User: The target is the CheB-type methylesterase domain of protein-glutamate methylesterase/protein-glutamine glutaminase 1 from Albidiferax ferrireducens.

Target sequence: RVSTEKLICIGASTGGTEAIKEILTRLPADSPGIVITQHMPPGFTTSFAARLNSLCQIAVQEAVNGERILPGHAYIAPGGKQFRVSRSGANYVALVEDGELVNRHKPSVEVLFKSVASVVGRNAYGVMLTGMGNDGAKAMREMKDAGSYNFVQDEASCIVFGMPREAILHGAADEVLPLTAIAPALIAKLSSA

Starting minibinder: NEKQKINKKISKKLRKKYIKIALETSDDEINEKAEEKTILAENILLPLDMGKEVDEHMIELLQ

Modelled complex:
């Protein structure tokens, strides 16, 4: 009933589309499943996912409700929806639904990361990237408390040191790294697991 | 092409403007609207940085 698969989750806002590209383009084809919330309005996430898919060794798509979260694939929360990880037996499954704004956002990083803390726990690797505000910081601490290992983008490499700063203040960060070091650190951590 | 270069410069300038507005005010509604504009600019800049064309209507929305 409990999955042993690893999962990477990424949250970002302002500066995030470039930051996500930097990380995903460096990941190998056999990476774990990746779930991503970038603050983004409806109508933009489809093209964002398509562009990343053309640049990466992993497959990148907009998340679709009910699909299994597969290794070697990244799933981007659709603008205008909330995105959660759920469990169906041993599988992680995307839950994509309409809902209320959380921390003034839909999709919200808080919603995604809270589900990861509950469903994935110690098998999760969290990444908090550049962005305004504090969305996701509390849930990222919940992830760490559940045994996840968390990376946070450092101030010097952020376009806006808001969401990473809040994650650090909540004690959610295991490592604080420049953007260009996060993908190598993820790979190294996954290899030693 | 020259049109893509002009659109890129416009989008970068507006993104910088909206980042500054959001960072300099405590008004939540102004910050939220400025953040939305920065995100729109990023969605325009990414394809422009890759040498792709964007719909000029998107640039009008940014303004």
């Amino acid at each position: 009933r409990v999955s042993t698969e690893k999962l990477i989750c990424i949250g970002a806002s302002t500066g995030g589309t470039e930051a996500i590209k930097e990380i995903l383009t460096r990941l190998p084809a056999d990476s774990p499943g990746i779930v991503i919330t970038q603050h983004m309005p409806p109508g933009f996430t489809t093209s964002f996912a398509a562009r990343l898919n053309s640049l990466c060794q992993i497959a990148v798509q907009e998340a679709v409700n009910g699909e299994r979260i597969l290794p070697g694939h990244a799933y981007i929360a659709p603008g205008g929806k909330q995105f959660r990880v759920s469990r169906s037996g041993a599988n992680y499954v995307a839950l994509v639904e309409d809902g209320e704004l959380v921390n003034r956002h839909k999709p919200s990083v808080e919603v995604l990361f809270k589900s990861v803390a509950s469903v994935v726990g110690r098998n999760a690797y969290g990444v908090m990237l550049t962005g305004m505000g504090n969305d996701g910081a509390k849930a990222m601490r919940e992830m760490k408390d559940a045994g996840s290992y968390n990376f946070v983008q450092d101030e010097a490499s952020c376009i806006v040191f808001g969401m990473p700063r809040e994650a650090i203040l909540h004690g959610a960060a295991d490592e604080v790294l420049p953007l260009t070091a996060i993908a190598p650190a993820l790979i190294a951590k996954l290899s030693s697991a | 092409n020259e049109k893509q270069k002009i659109n890129k410069k416009i989008s970068k300038k507006l993104r910088k403007k909206y980042i500054k507005i959001a960072l300099e005010t405590s008004d939540d509604e102004i910050n939220e609207k400025a953040e939305e504009k920065t995100i729109l600019a990023e969605n325009i800049l990414l394809p422009l940085d890759m040498g792709k064309e964007v719909d000029e209507h998107m640039i009008e929305l940014l303004q």

Reply: Every structure and binding outcome here is a computed prediction, not a measurement.

User: What does R15L+E42Y do to the starting binder?

Reply: Predicted binding is about the same, so the starting design remains the parent. Binder R15, in helix 1, only grazes the target, while E42, in helix 2, lies against target T14 and G15 and hydrogen-bonds to the G15 backbone. The candidate cannot be placed reliably, so contacts don't explain the tie.

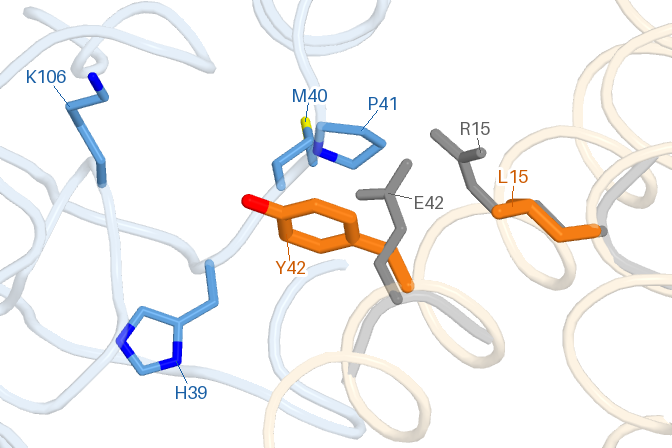
R15L+E42Y near target H39, M40, P41 and K106, with the old binder overlaid on the new pose, old side chains gray, new ones orange and target residues blue. These views use one predicted model apiece and draw its polar contacts as dashes; only those that persist from model to model count as bonds in the text.

User: What about N43S+E53D?

Reply: This is predicted to strengthen binding and becomes the parent. In helix 2, N43 touches target M40 and F44, whereas the smaller serine keeps only F44. The binder shifts: its E35 gains a salt bridge to target R104 and a hydrogen bond to H105, losing the one to S13, while binder I19 and A22 lose contacts. Loop position 53 has no lasting contact either way, but neither edit is tested alone.

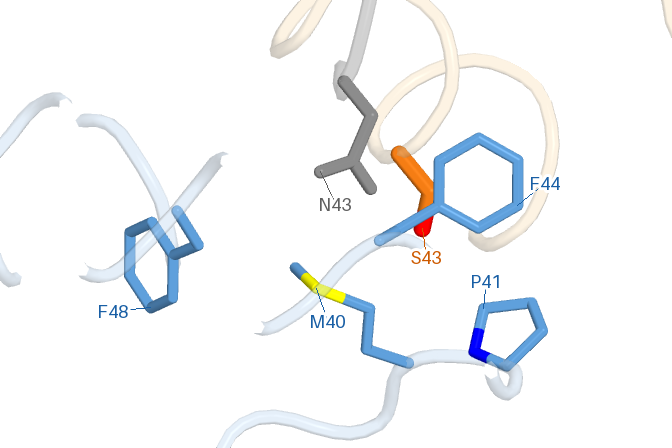
N43S beside target M40, P41, F44 and F48.

User: And Y18L?

Reply: The model finds binding essentially unchanged, and the parent stays. Helix 1's Y18 rests on target T14, while leucine only brushes T14 and I159. With other contacts both gained and lost, the ring seems dispensable.

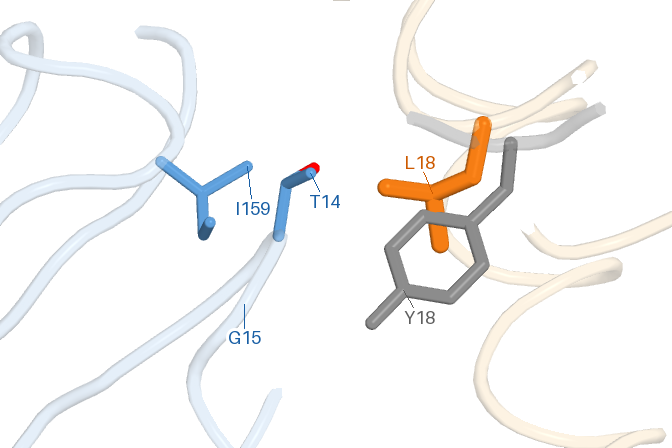
Y18L with target T14, G15 and I159.

User: How does S43F fare?

Reply: It is far less likely to bind, by the model, and is dropped. Serine sits against target F44, and with phenylalanine no dependable pose emerges. A bulky ring probably doesn't fit there.

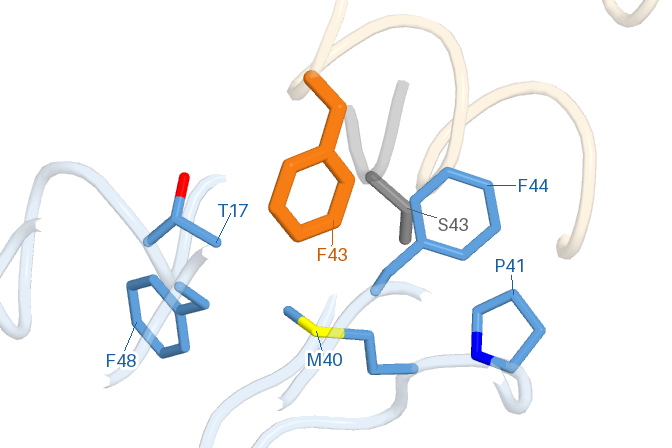
S43F among target T17, M40, P41, F44 and F48.

User: What happens with E32I?

Reply: It is predicted to strengthen binding greatly and is carried forward. This helix 2 position gives up its salt bridge to target R104 but still lies against that residue. Isoleucine plausibly suits the hydrocarbon stretch of the arginine, whose charge binder E35 still pairs with. Binder I19 and A22 also regain target T14 and M132, respectively, while binder Y18 and T38 lose their packing against T14.

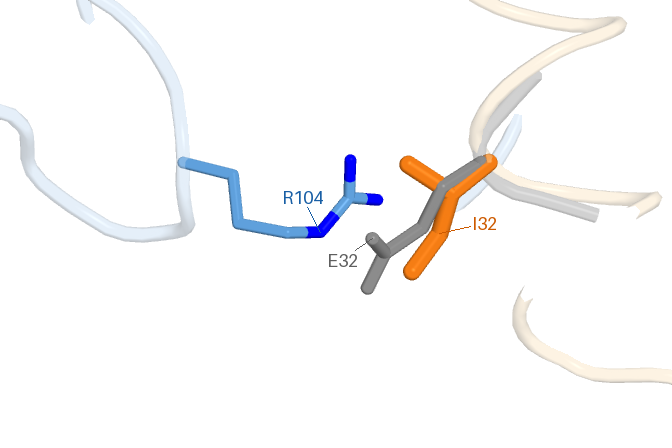
E32I next to target R104.

User: What about N7Y+R15Y?

Reply: Predicted binding holds level, so neither edit is kept. In helix 1, position 7 makes no sustained contact before or after. Where R15 skims target G15 and I159, tyrosine leans on target T14 and hydrogen-bonds to the G15 backbone, yet these contacts bring the pair no net gain.

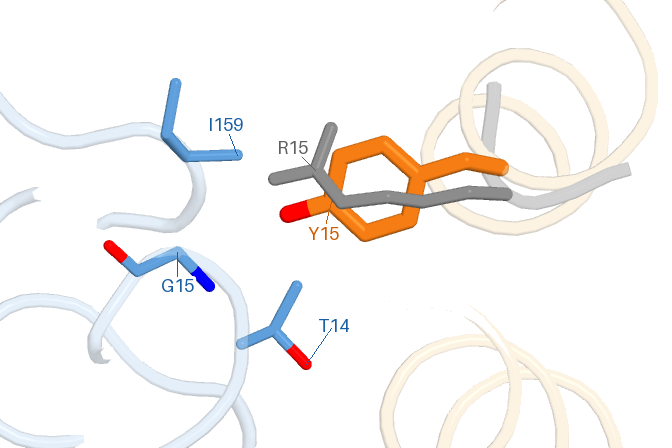
R15Y with target T14, G15 and I159.

User: And E29K+H57Y?

Reply: The pair is predicted to weaken binding sharply, and the parent stands. Neither position 29 in helix 2 nor 57 in helix 3 consistently touches the target, before or after. Binder Y18 and T25 replace I19 and A22 against target T14 and M132, but the contacts don't clearly explain so large a loss.

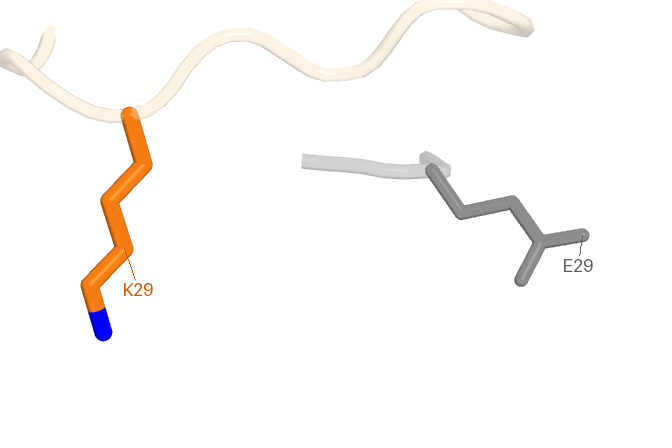
E29K, with the old binder overlaid on the new pose and no target residue near enough to draw.

User: What does E42Y+D49E do?

Reply: By the model, this candidate is much less likely to bind and is set aside. In the parent's helix 2, E42 hydrogen-bonds to target T17 and the G15 backbone, and D49 forms a salt bridge with target R51. Tyrosine may be a poor substitute for that compact carboxylate, but the new pose is uncertain and either edit could contribute.

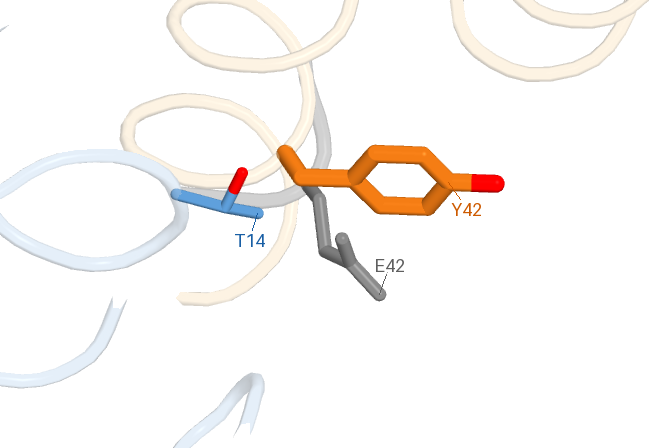
E42Y near target T14, with the old binder overlaid on the new pose.

User: How about S43A+L46F?

Reply: Binding is predicted to weaken greatly, so the parent stays. Binder S43 meets target P41 and F44, and L46, a helical turn along, nestles against target T17, M40 and F48. The candidate has no trustworthy placement. Crowding by phenylalanine and loss of the serine hydroxyl are both possible causes.

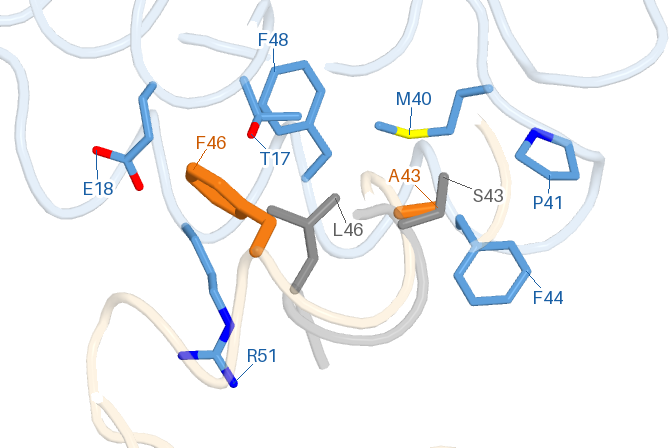
S43A+L46F amid target T17, M40, P41, F44 and F48.

User: And I39Q+E42Y?

Reply: The model makes binding far less likely, and both edits are dropped. Helix 2's I39 lies against target H39. Glutamine makes that side chain polar, while tyrosine removes the carboxylate that engages target G15 and T17. Either might matter, and there is no reliable pose to tell them apart.

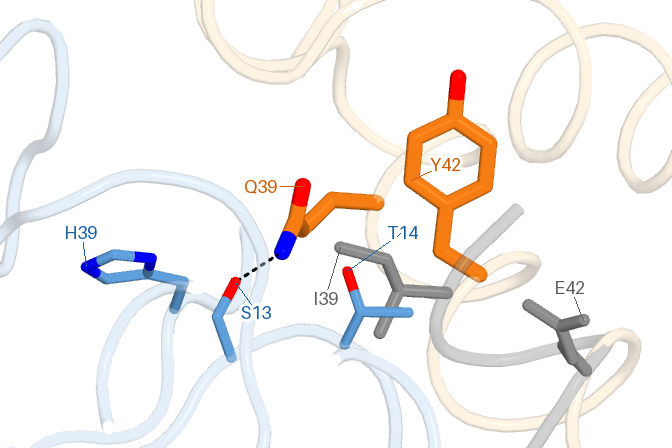
I39Q+E42Y near target S13, T14 and H39, with the old binder overlaid on the new pose.

User: What about E42Y+L46I?

Reply: It is predicted to weaken binding severely and isn't kept. The new contacts are unresolved. Besides the loss of E42's carboxylate, isoleucine branches nearer the backbone than leucine and may fit target M40 and F48 less well. The edits' effects can't be separated.

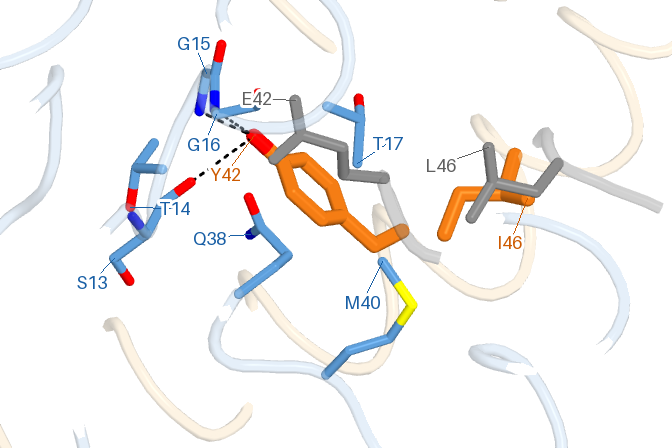
E42Y+L46I with target S13 through T17, Q38 and M40.

User: How does E35W do?

Reply: This candidate is much less likely to bind, by the model, leaving the parent in place. Helix 2's E35 pairs with the charge of target R104 and touches M132. Tryptophan cannot form that salt bridge and may be too large, though its placement is uncertain.

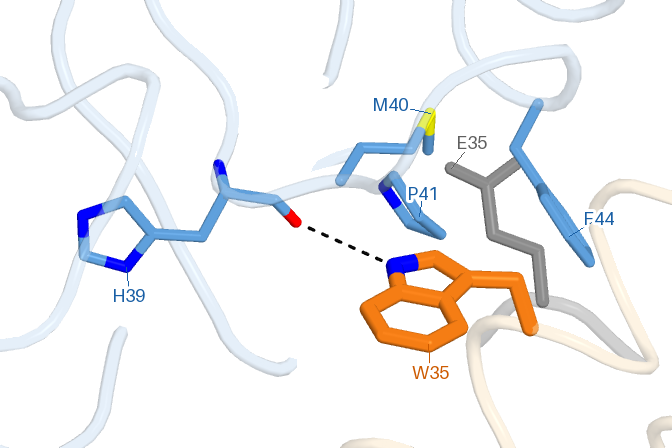
E35W near target H39, M40, P41 and F44, with the old binder overlaid on the new pose.

User: And E35Y+M50Q?

Reply: The edits are predicted to weaken binding greatly and are discarded. The binder docks differently, with Y35 against target M40, P41 and F44 instead of R104 and M132. Further along helix 2, M50 touches target S47, while glutamine finds no lasting partner. Losing the salt bridge would fit both edits at position 35, although M50Q may contribute.

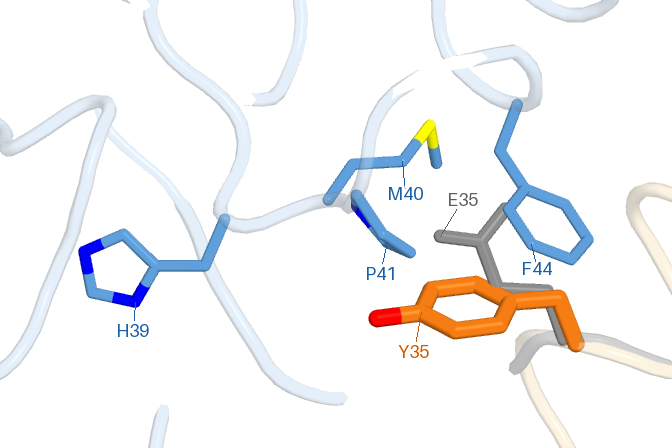
E35Y near target H39, M40, P41 and F44, with the old binder overlaid on the new pose.

User: What does R15Y+S26E do?

Reply: This candidate is more likely to bind, by the model, and becomes the parent. Y15 replaces arginine's glancing contact with a hydrogen bond to the target G15 backbone, and binder T38 settles against target T14. Loop position 26 makes no persistent contact either way. N7Y+R15Y gains these contacts too without a predicted benefit, so they don't explain the difference, and tyrosine alone can't take the credit.

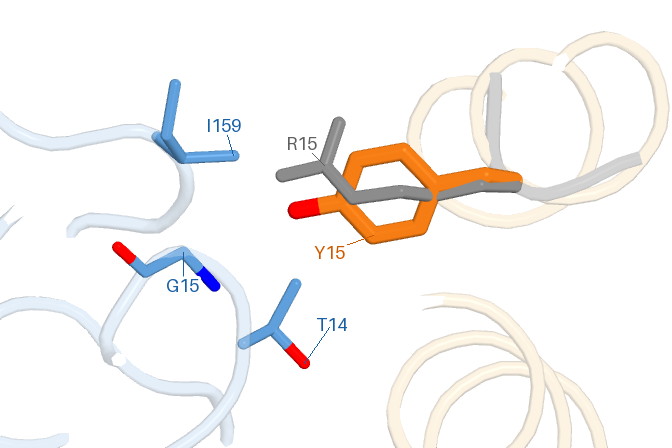
R15Y beside target T14, G15 and I159.

User: What about E42S?

Reply: It is predicted to weaken binding slightly, so glutamate stays. E42 hydrogen-bonds to the backbone of target G15, G16 and T17, while the shorter serine hardly reaches T17. A carboxylate suits the exposed backbone NH groups at the start of a helix. New contacts from binder L40 and M50 to target F44 and A50 may soften the loss, although others disappear.

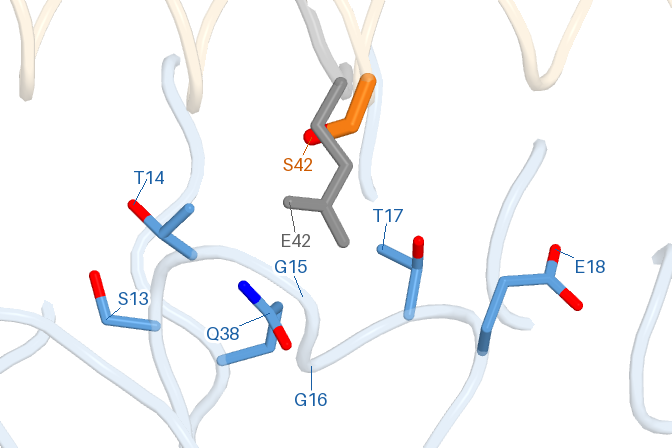
E42S with target S13 through E18 and Q38.

User: Which design is best overall?

Reply: The one carrying R15Y+S26E+E32I+N43S+E53D. By the model, it is far more likely to bind than the starting design, and its interface is confidently predicted.

Its sequence: NEKQKINKKISKKLYKKYIKIALETEDDEINIKAEEKTILAESILLPLDMGKDVDEHMIELLQ

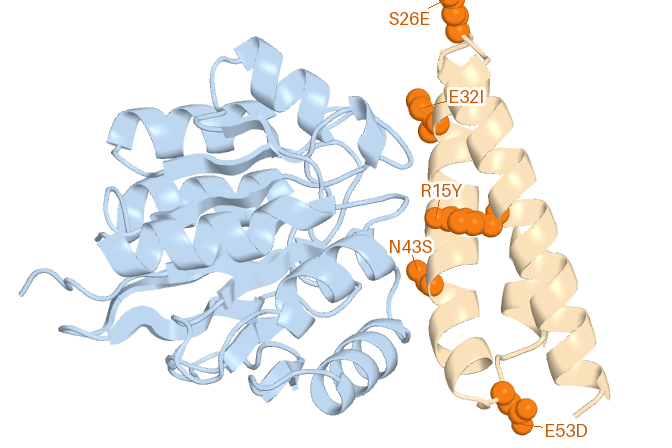
The final complex, with the target pale blue, the binder pale orange and side chains that differ from the start as orange spheres.

User: What does this target want from a binder?

Reply: The predictions favor an interface carried by binder helix 2. Around target R104, they favor hydrophobic I32, the only edit that improves predicted binding on its own, alongside acidic E35, which supplies the salt bridge and a hydrogen bond to target H105. At target G15 through T17, they prefer a hydrogen-bond acceptor with E42's reach, though serine costs little.

Across target H39, M40, P41, F44 and F48, they favor aliphatic binder I39 and L46 with a small serine at 43. Binder I44, P47 and M58 also surround target F44. Helix 1 adds Y15 at the target G15 backbone, nonpolar I19 against target T14 and I159, and small A22 against target M132.

They argue against aromatics at binder positions 35 and 43. Tyrosine at 42 and replacements at 39 or 46 also look unpromising, although these appear only in pairs and R15L+E42Y ties with its parent. E29K+H57Y is disfavored too, even though neither position steadily touches the target.